# Reading a nanobody interface against an Aha1-like domain

The target is an Activator of Hsp90 ATPase homologue 1/2-like C-terminal domain-containing protein from the Bacteroidota/Chlorobiota group.

Target sequence: MSKTIIQDVLFKNTTPRELYDIYTDGKKHSIATGAPAEISPTEGSSYSAHSGYITGKNLQLIPDRLIVQSWRAQSWDAGDIDSTFIIYLEPIGSDVMLHAVHANVPDNAYDDIDAGWKKMYWEPFRLYLAGTPITKASM

The site combines a helical stretch from Asp111 to Met120, strand residues such as Tyr53, Trp71 and Ala73, and loops carrying His50, Ser51, Ser75 and Lys136 through Met139. Our binder is a 115-residue nanobody that meets this surface with its loops CDR1, CDR2 and CDR3.

Starting nanobody: QLQLVESGGGLVQAGGSMRLSCAASRNSPFMPVGWHRQAPGKQRELVAKINLKDTDYADSVKGRFTISRDNTKNTVYLQMNSLKVEDTAVYYCAAYLFSSDEIYWGQGTQVTVSS

Predicted structure:
């Protein structure tokens, strides 16, 4: 069985371009999340995040507006098809609403991945935008 | 909701090796796990942590200790090599469960390194 994660995340005082660049530029992505990522903003290209634990392809990219990726965790069975991860960016005045849809997520991973997007991506993205990127210190 | 049980501690001579295990009551491959230690009269300190594939170590153990995870057994390991008397401590595993936003601790396992 699989599920779809749907999140609507408000980012204050930023632009679609800033958010798009953080996610699609491997250097910015790595700094923001605190973990190595290899990503370029090229349709059809492969990407990795979290030292290769997450991998996939950039399926469709519309600068400053839409990111569509296949998305797979290293722990998933070889017979499992990849999930699909989508971000679209809606400017709202001086802010951006980030709409995330993560389809075909395994049932047993849903809660952890849903919470993980918030804790490992959106919170760190806010710190990055504020000029105080996360550290690896606390646990 | 989550229980952690450490094992593998004991007495070992300096220069020796030991592997600690932290067994979790549920499989959560996305939760960060850390090993901490507390020597008598000292504060508890982080020794090693693993988040997905990303690892980090305290300077005092870097190159000697290795943290790893076996998701098929819901277990995180701490391989300790070239042990020193100053590594003597109670070792605790801790896990952060994103879905509950809470840190869970094990009961601890004693490691004693004799000269």
């Amino acid at each position: 069985m699989s599920k779809t994660i749907i999140q609507d995340v408000l980012f204050k005082n930023t632009t679609p371009r800033e958010l798009y660049d953080i996610y699609t530029d491997g250097k910015k992505h790595s700094i923001a999340t605190g973990a190595p990522a290899e990503i370029s903003p090229t349709e059809g290209s492969s990407y990795s995040a979290h030292s290769g634990y997450i991998t996939g392809k950039n399926l469709q990219l519309i600068p400053d507006r839409l990111i569509v990726q296949s998305w797979r965790a290293q722990s998933w069975d070889a017979g499992d098809i990849d999930s699909t991860f989508i971000i679209y960016l809606e400017p709202i005045g001086s802010d951006v609403m980030l709409h995330a849809v993560h389809a075909n997520v395994p049932d047993n991973a849903y809660d952890d991945i849903d919470a993980g997007w918030k804790k490992m991506y959106w919170e760190p993205f806010r710190l990055y935008l504020a000029g105080t990127p996360i550290t690896k210190a606390s646990m | 909701q989550l229980q952690l049980v450490e094992s593998g501690g004991g007495l070992v001579q300096a220069g020796g090796s030991m592997r600690l295990s932290c067994a979790a009551s549920r499989n959560s491959p996305f939760m960060p796990v850390g090993w901490h230690r507390q020597a008598p009269g000292k504060q508890r300190e982080l020794v090693a942590k693993i988040n997905l594939k990303d690892t980090d170590y305290a300077d005092s153990v870097k190159g000697r200790f290795t943290i790893s995870r076996d998701n098929t057994k819901n277990t995180v390991y701490l391989q300790m090599n070239s042990l020193k008397v100053e590594d003597t401590a109670v070792y605790y595993c801790a896990a952060y469960l994103f879905s509950s936003d809470e840190i869970y601790w094990g009961q601890g396992t004693q490691v004693t390194v004799s000269s």

Numbering runs sequentially along each chain and follows no antibody scheme. Every structure and binding outcome here is computed rather than measured. Each design is built on the baseline, the best sequence so far, and compared with it.

## Tyr96Asp + Asp101Leu

Can Tyr96Asp + Asp101Leu be regarded as beneficial for engaging the target?

Result: No, the pair is predicted to be detrimental. In the baseline's CDR3, Asp101 forms a salt bridge with target Lys119, while Tyr96 only grazes target Lys119 and Met139. The mutant cannot be placed reliably. Losing the salt bridge may matter, as may losing a ring that supports the loop, but we cannot separate the two.

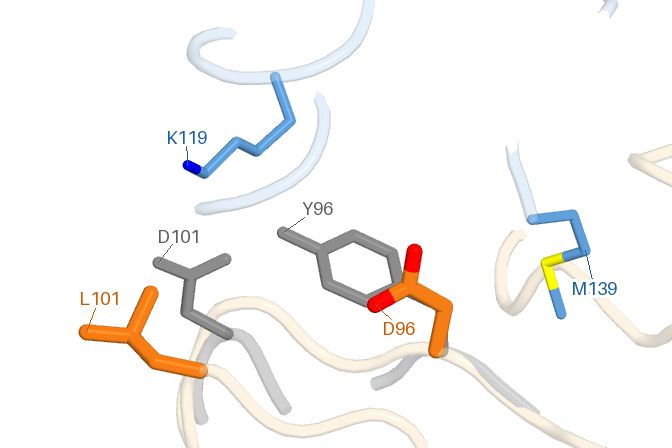
Tyr96Asp + Asp101Leu laid onto the baseline pose, with old side chains gray, new ones orange, and target Lys119 and Met139 blue. Only one of the repeated predictions is pictured each time, with dashes for its possible hydrogen bonds; only those that persist from model to model count as bonds in the text.

## Asp54Ser + Phe98Ser

Does Asp54Ser + Phe98Ser cost us anything in binding?

Result: Yes, a great deal of predicted binding is lost. Asp54 in CDR2 rests against target His50 and hydrogen-bonds to target Ser51. Phe98 in CDR3 covers the target helix at Ala115, Gly116, Lys119 and Met120. Serine is probably too small for either job, though the resulting complex is too uncertain to inspect.

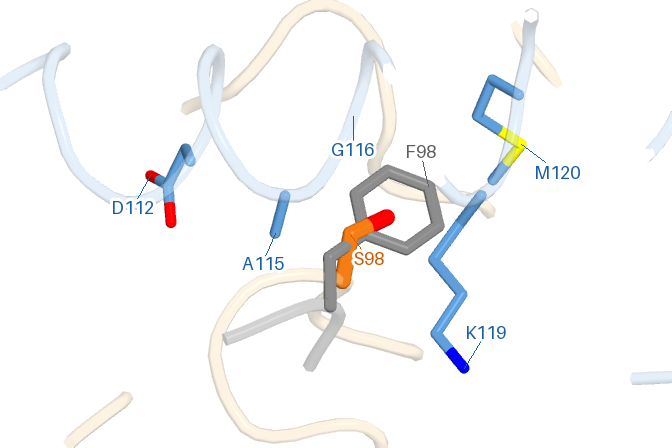
Phe98Ser beside target Ala115, Gly116, Lys119 and Met120.

## Asp54Tyr

Would ordering Asp54Tyr give us a better binder than we have now?

Result: No, we expect a far worse one. A bulky, neutral ring replaces the carboxylate beside target His50 and Ser51, and no dependable binding mode emerges. This target loop seems to prefer a compact, charged partner.

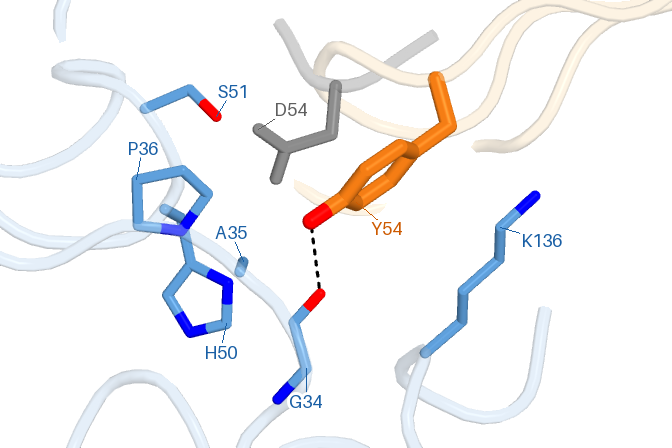
Asp54Tyr with target Ala35, Pro36, His50, Ser51 and Lys136.

## Lys53His

Is Lys53His beneficial for engaging the target?

Result: No, it is modelled as detrimental. Lys53 in CDR2 hydrogen-bonds to the backbone of target Ser51 and lies against target Ser51, Tyr53 and Gln74. A stiff imidazole may fit this spot less easily than flexible lysine, but its contacts remain unresolved.

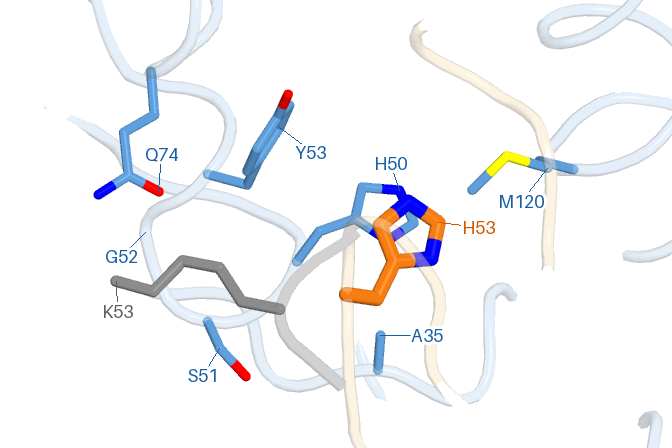
Lys53His laid onto the baseline pose, near target Ser51, Tyr53 and Gln74.

## Leu52Tyr

Do we give up any binding with Leu52Tyr?

Result: Yes, computed binding falls sharply. Leu52 in CDR2 nestles among target His50, Tyr53 and Met120. With tyrosine, the nanobody finds no convincing position, which suggests that this space cannot accept a longer side chain with a polar tip.

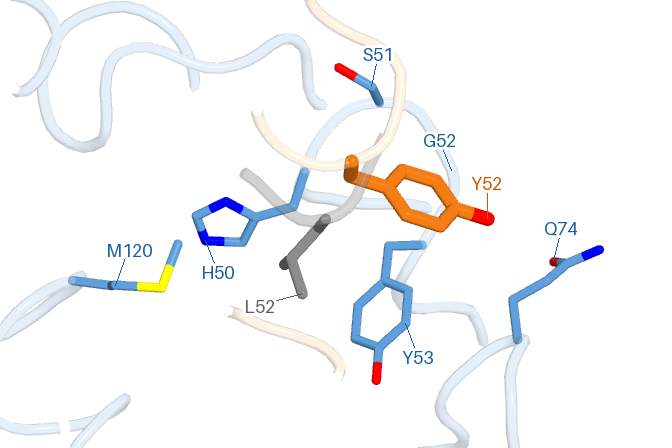
Leu52Tyr among target His50, Tyr53 and Met120.

## Asp54Ser

Would Asp54Ser alone give us a better binder?

Result: No, the prediction is a far worse binder. How serine would meet target His50 and Ser51 is uncertain, but this mutation is damaging even without Phe98Ser. Since a smaller and a larger replacement both fail, the likely requirement is aspartate's charge and reach, which a hydroxyl cannot reproduce.

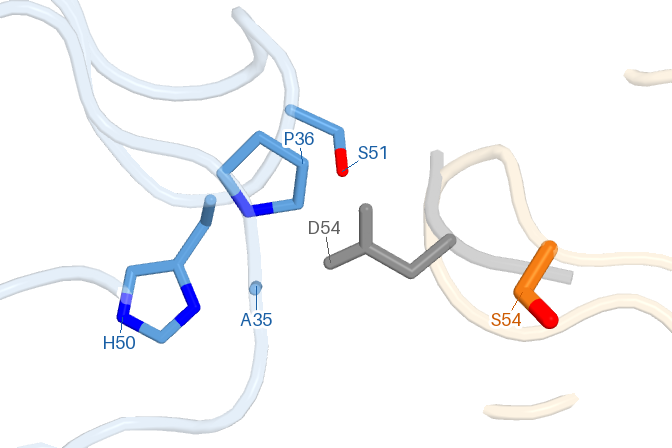
Asp54Ser beside target Ala35, Pro36, His50 and Ser51.

## Lys53Ile

Can we count Lys53Ile as beneficial for engagement?

Result: No, it is predicted to be strongly detrimental. There is no trustworthy complex to show what replaces lysine's contacts with target Ser51, Tyr53 and Gln74. Isoleucine is nonpolar and branches right beside the backbone, so it may both mismatch these polar neighbours and restrict the bend of CDR2.

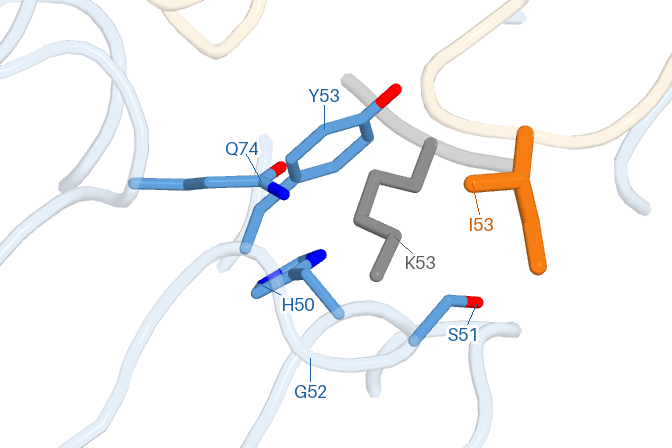
Lys53Ile near target Ser51, Tyr53 and Gln74.

## Phe98Trp

Does Phe98Trp carry a cost in binding?

Result: Yes, the modelled loss is large. Phenylalanine lies over target Ala115 and Gly116, whose small size lets a ring approach the helix closely. Tryptophan keeps the aromatic character, yet the nanobody's placement becomes doubtful. The indole may simply be too broad for this patch.

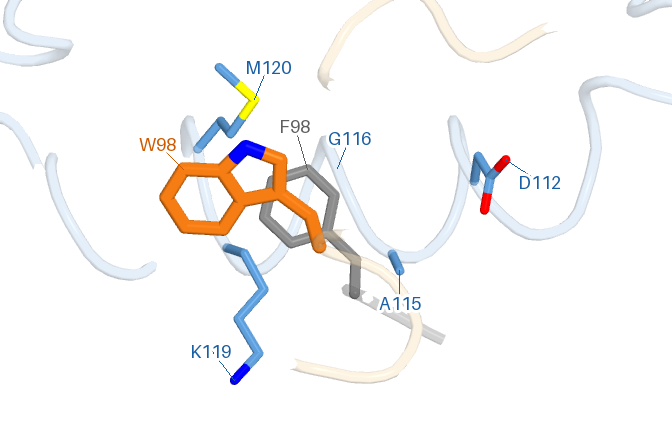
Phe98Trp with target Ala115, Gly116, Lys119 and Met120.

## Phe30Tyr

If we order Phe30Tyr, do we get a better binder?

Result: No, a much worse one is expected. Phe30 in CDR1 sits against target Tyr53, Ala73, Asp112 and Ile113, whereas the mutant has no well-defined fit. Only a hydroxyl is added, so a plausible explanation is the cost of burying a polar group without a hydrogen-bond partner.

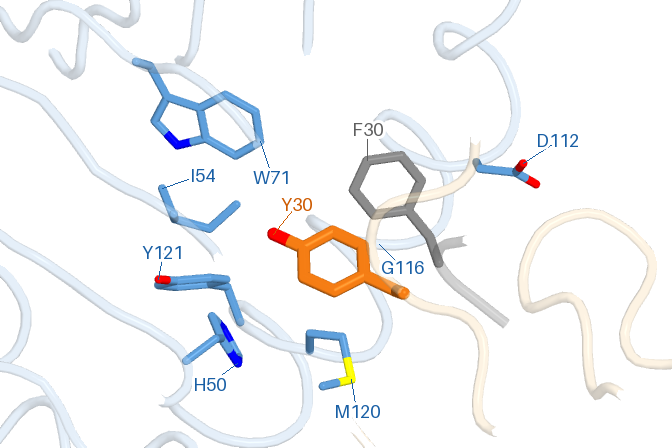
Phe30Tyr with target His50, Ile54, Trp71 and Met120.

## Lys53Leu

Does Lys53Leu qualify as beneficial for engagement?

Result: No, it is computed to be detrimental, though less so than isoleucine. Again we cannot tell whether the hydrogen bond to target Ser51 survives. Leucine branches farther from the backbone than isoleucine, so its milder penalty fits the idea that backbone freedom matters here.

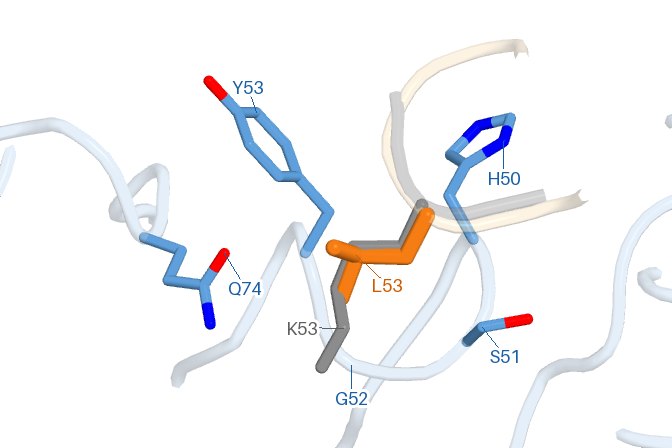
Lys53Leu near target Ser51, Tyr53 and Gln74.

## Phe30Trp

Does Phe30Trp cost us any binding?

Result: No, predicted binding roughly holds. The nanobody shifts, and the ring leaves target Tyr53, Ala73 and Asp112, keeps Ile113, and reaches His50, Trp71, Gly116 and Met120. Hydrogen bonds from binder Ser28 to target Asp112 and from binder Asp54 to target Ser51 disappear, perhaps offsetting the new packing. Size alone therefore seems unlikely to explain the tyrosine result. The starting sequence remains our baseline.

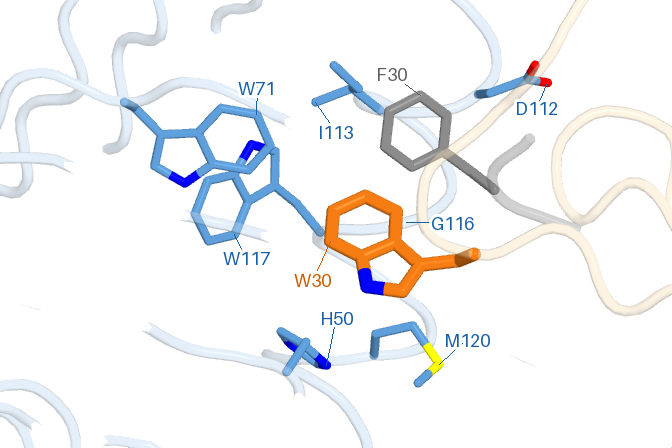
Phe30Trp among target His50, Trp71, Ile113, Gly116 and Met120.

## Lys53Asn

Would ordering Lys53Asn improve on the binder we have?

Result: Yes, it is predicted to be far better. Asn53 keeps the hydrogen bond to the target's Ser51 backbone and the packing against its Ser51 and Tyr53, while the contact with target Gln74 becomes a hydrogen bond. Asparagine also readily adopts turn conformations that most residues find strained, so loop shape may contribute. Lys53Asn enters the baseline.

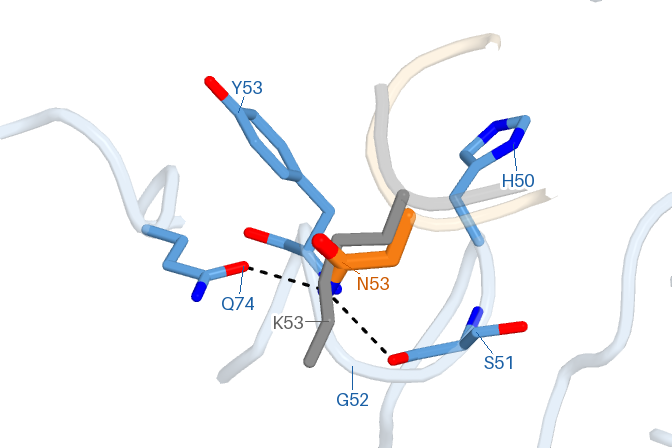
Lys53Asn beside target Ser51, Tyr53 and Gln74.

## Phe98Tyr + Ser99Arg

Can Phe98Tyr + Ser99Arg be considered beneficial for engagement?

Result: No, this CDR3 pair is modelled as detrimental. Ser99 hardly reaches the target helix, whereas Arg99 forms a salt bridge with its Asp111. Tyr98, however, keeps target Lys119 and Met120 but loses Ala115 and Gly116. The salt bridge may not repay that close fit, although neither mutation is tested alone. We keep neither.

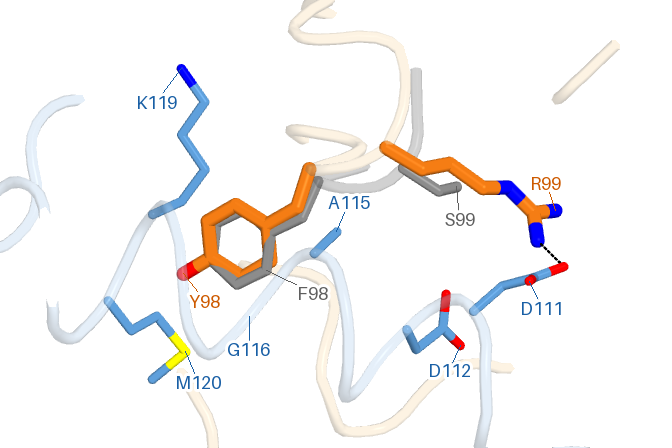
Phe98Tyr + Ser99Arg along target Asp111, Ala115, Gly116, Lys119 and Met120.

## Pro29Asp + Asn51Leu

Do we sacrifice binding with Pro29Asp + Asn51Leu?

Result: No, we gain a great deal of predicted binding. In CDR1, Pro29 merely leans on target Ser75, while Asp29 hydrogen-bonds to target Ser75 and Tyr53 and lies against that tyrosine. In CDR2, Asn51 only skims target Met120 and Ala137, while Leu51 settles against the methionine.

A carboxylate suits hydroxyl groups and leucine suits a nonpolar neighbour, so either mutation could be responsible. Both join the baseline, even though binder Ser28 loses its hydrogen bond to target Asp112 and binder Phe30 parts from target Tyr53.

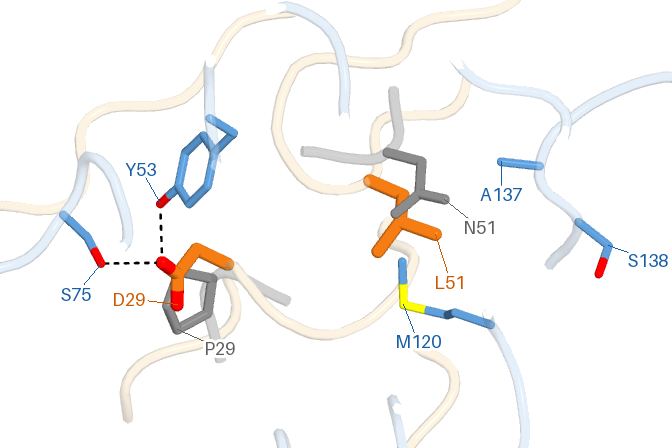
Pro29Asp + Asn51Leu with target Tyr53, Ser75, Met120 and Ala137.

## Pro32Ala

Would Pro32Ala be a better binder to order?

Result: No, we expect a worse one. Pro32 in CDR1 presses against target Met139, which alanine scarcely reaches. Some contacts form elsewhere, but binder Arg26 loses its salt bridge to target Asp112, and binder Asp29 and Phe30 lose some packing. Proline's rigidity may help organize the whole loop, and it stays.

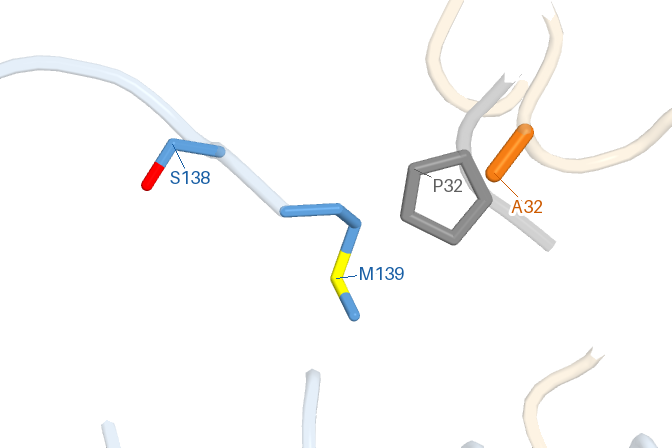
Pro32Ala beside target Ser138 and Met139.

## Asn53Gly

Can Asn53Gly be regarded as beneficial for engagement?

Result: Yes, it is predicted to be beneficial, and we carry it forward. Direct contacts do not explain this, since glycine gives up the hydrogen bonds to target Ser51 and Gln74. Elsewhere, binder Phe30 gains target Trp71 and Trp76, and binder Leu52 gains target Ile54. Glycine may relax the CDR2 turn and let the nanobody seat more closely, which would also fit asparagine doing well and isoleucine worst.

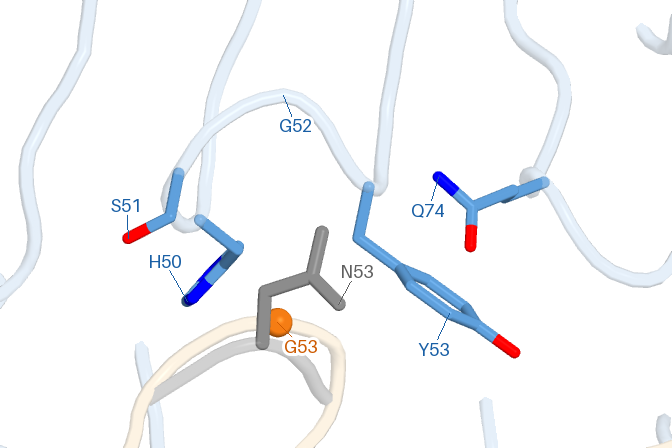
Asn53Gly near target His50, Ser51, Tyr53 and Gln74.

## What this target wants from a binder

The best design overall is Pro29Asp + Asn51Leu + Lys53Gly relative to the start, and its predicted binding is far better.

Final nanobody: QLQLVESGGGLVQAGGSMRLSCAASRNSDFMPVGWHRQAPGKQRELVAKILLGDTDYADSVKGRFTISRDNTKNTVYLQMNSLKVEDTAVYYCAAYLFSSDEIYWGQGTQVTVSS

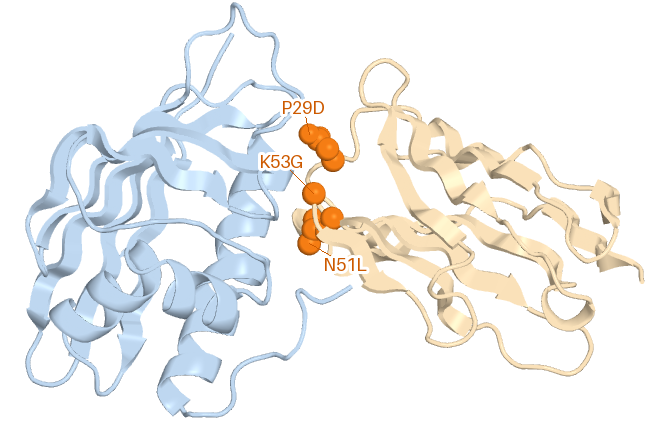
The whole final complex, with the target pale blue, the binder pale orange, and the changes Pro29Asp + Asn51Leu + Lys53Gly as orange spheres.

The predictions favor closely fitted nonpolar side chains. Binder Phe30 sits by target Trp71, Trp76 and Ile113, with tryptophan tolerated in its place, and binder Phe98 covers the target helix at Ala115 and Gly116. Binder Leu52 meets target His50, Tyr53 and Ile54, while binder Pro32 meets target Met139.

They also favor short acidic residues facing polar groups: binder Asp54 at target His50 and Ser51, and binder Asp29 at target Tyr53 and Ser75. Asp29 is supported only together with binder Leu51, which contacts target Met120. At binder position 53, they favor a residue suited to turns, glycine first and asparagine next.

In the binder, they argue against tyrosine at 30 or 52, serine or tyrosine at 54, tryptophan at 98, alanine at 32, and histidine, leucine or especially isoleucine at 53. The paired CDR3 mutations are disfavored too, even the pair that adds a salt bridge.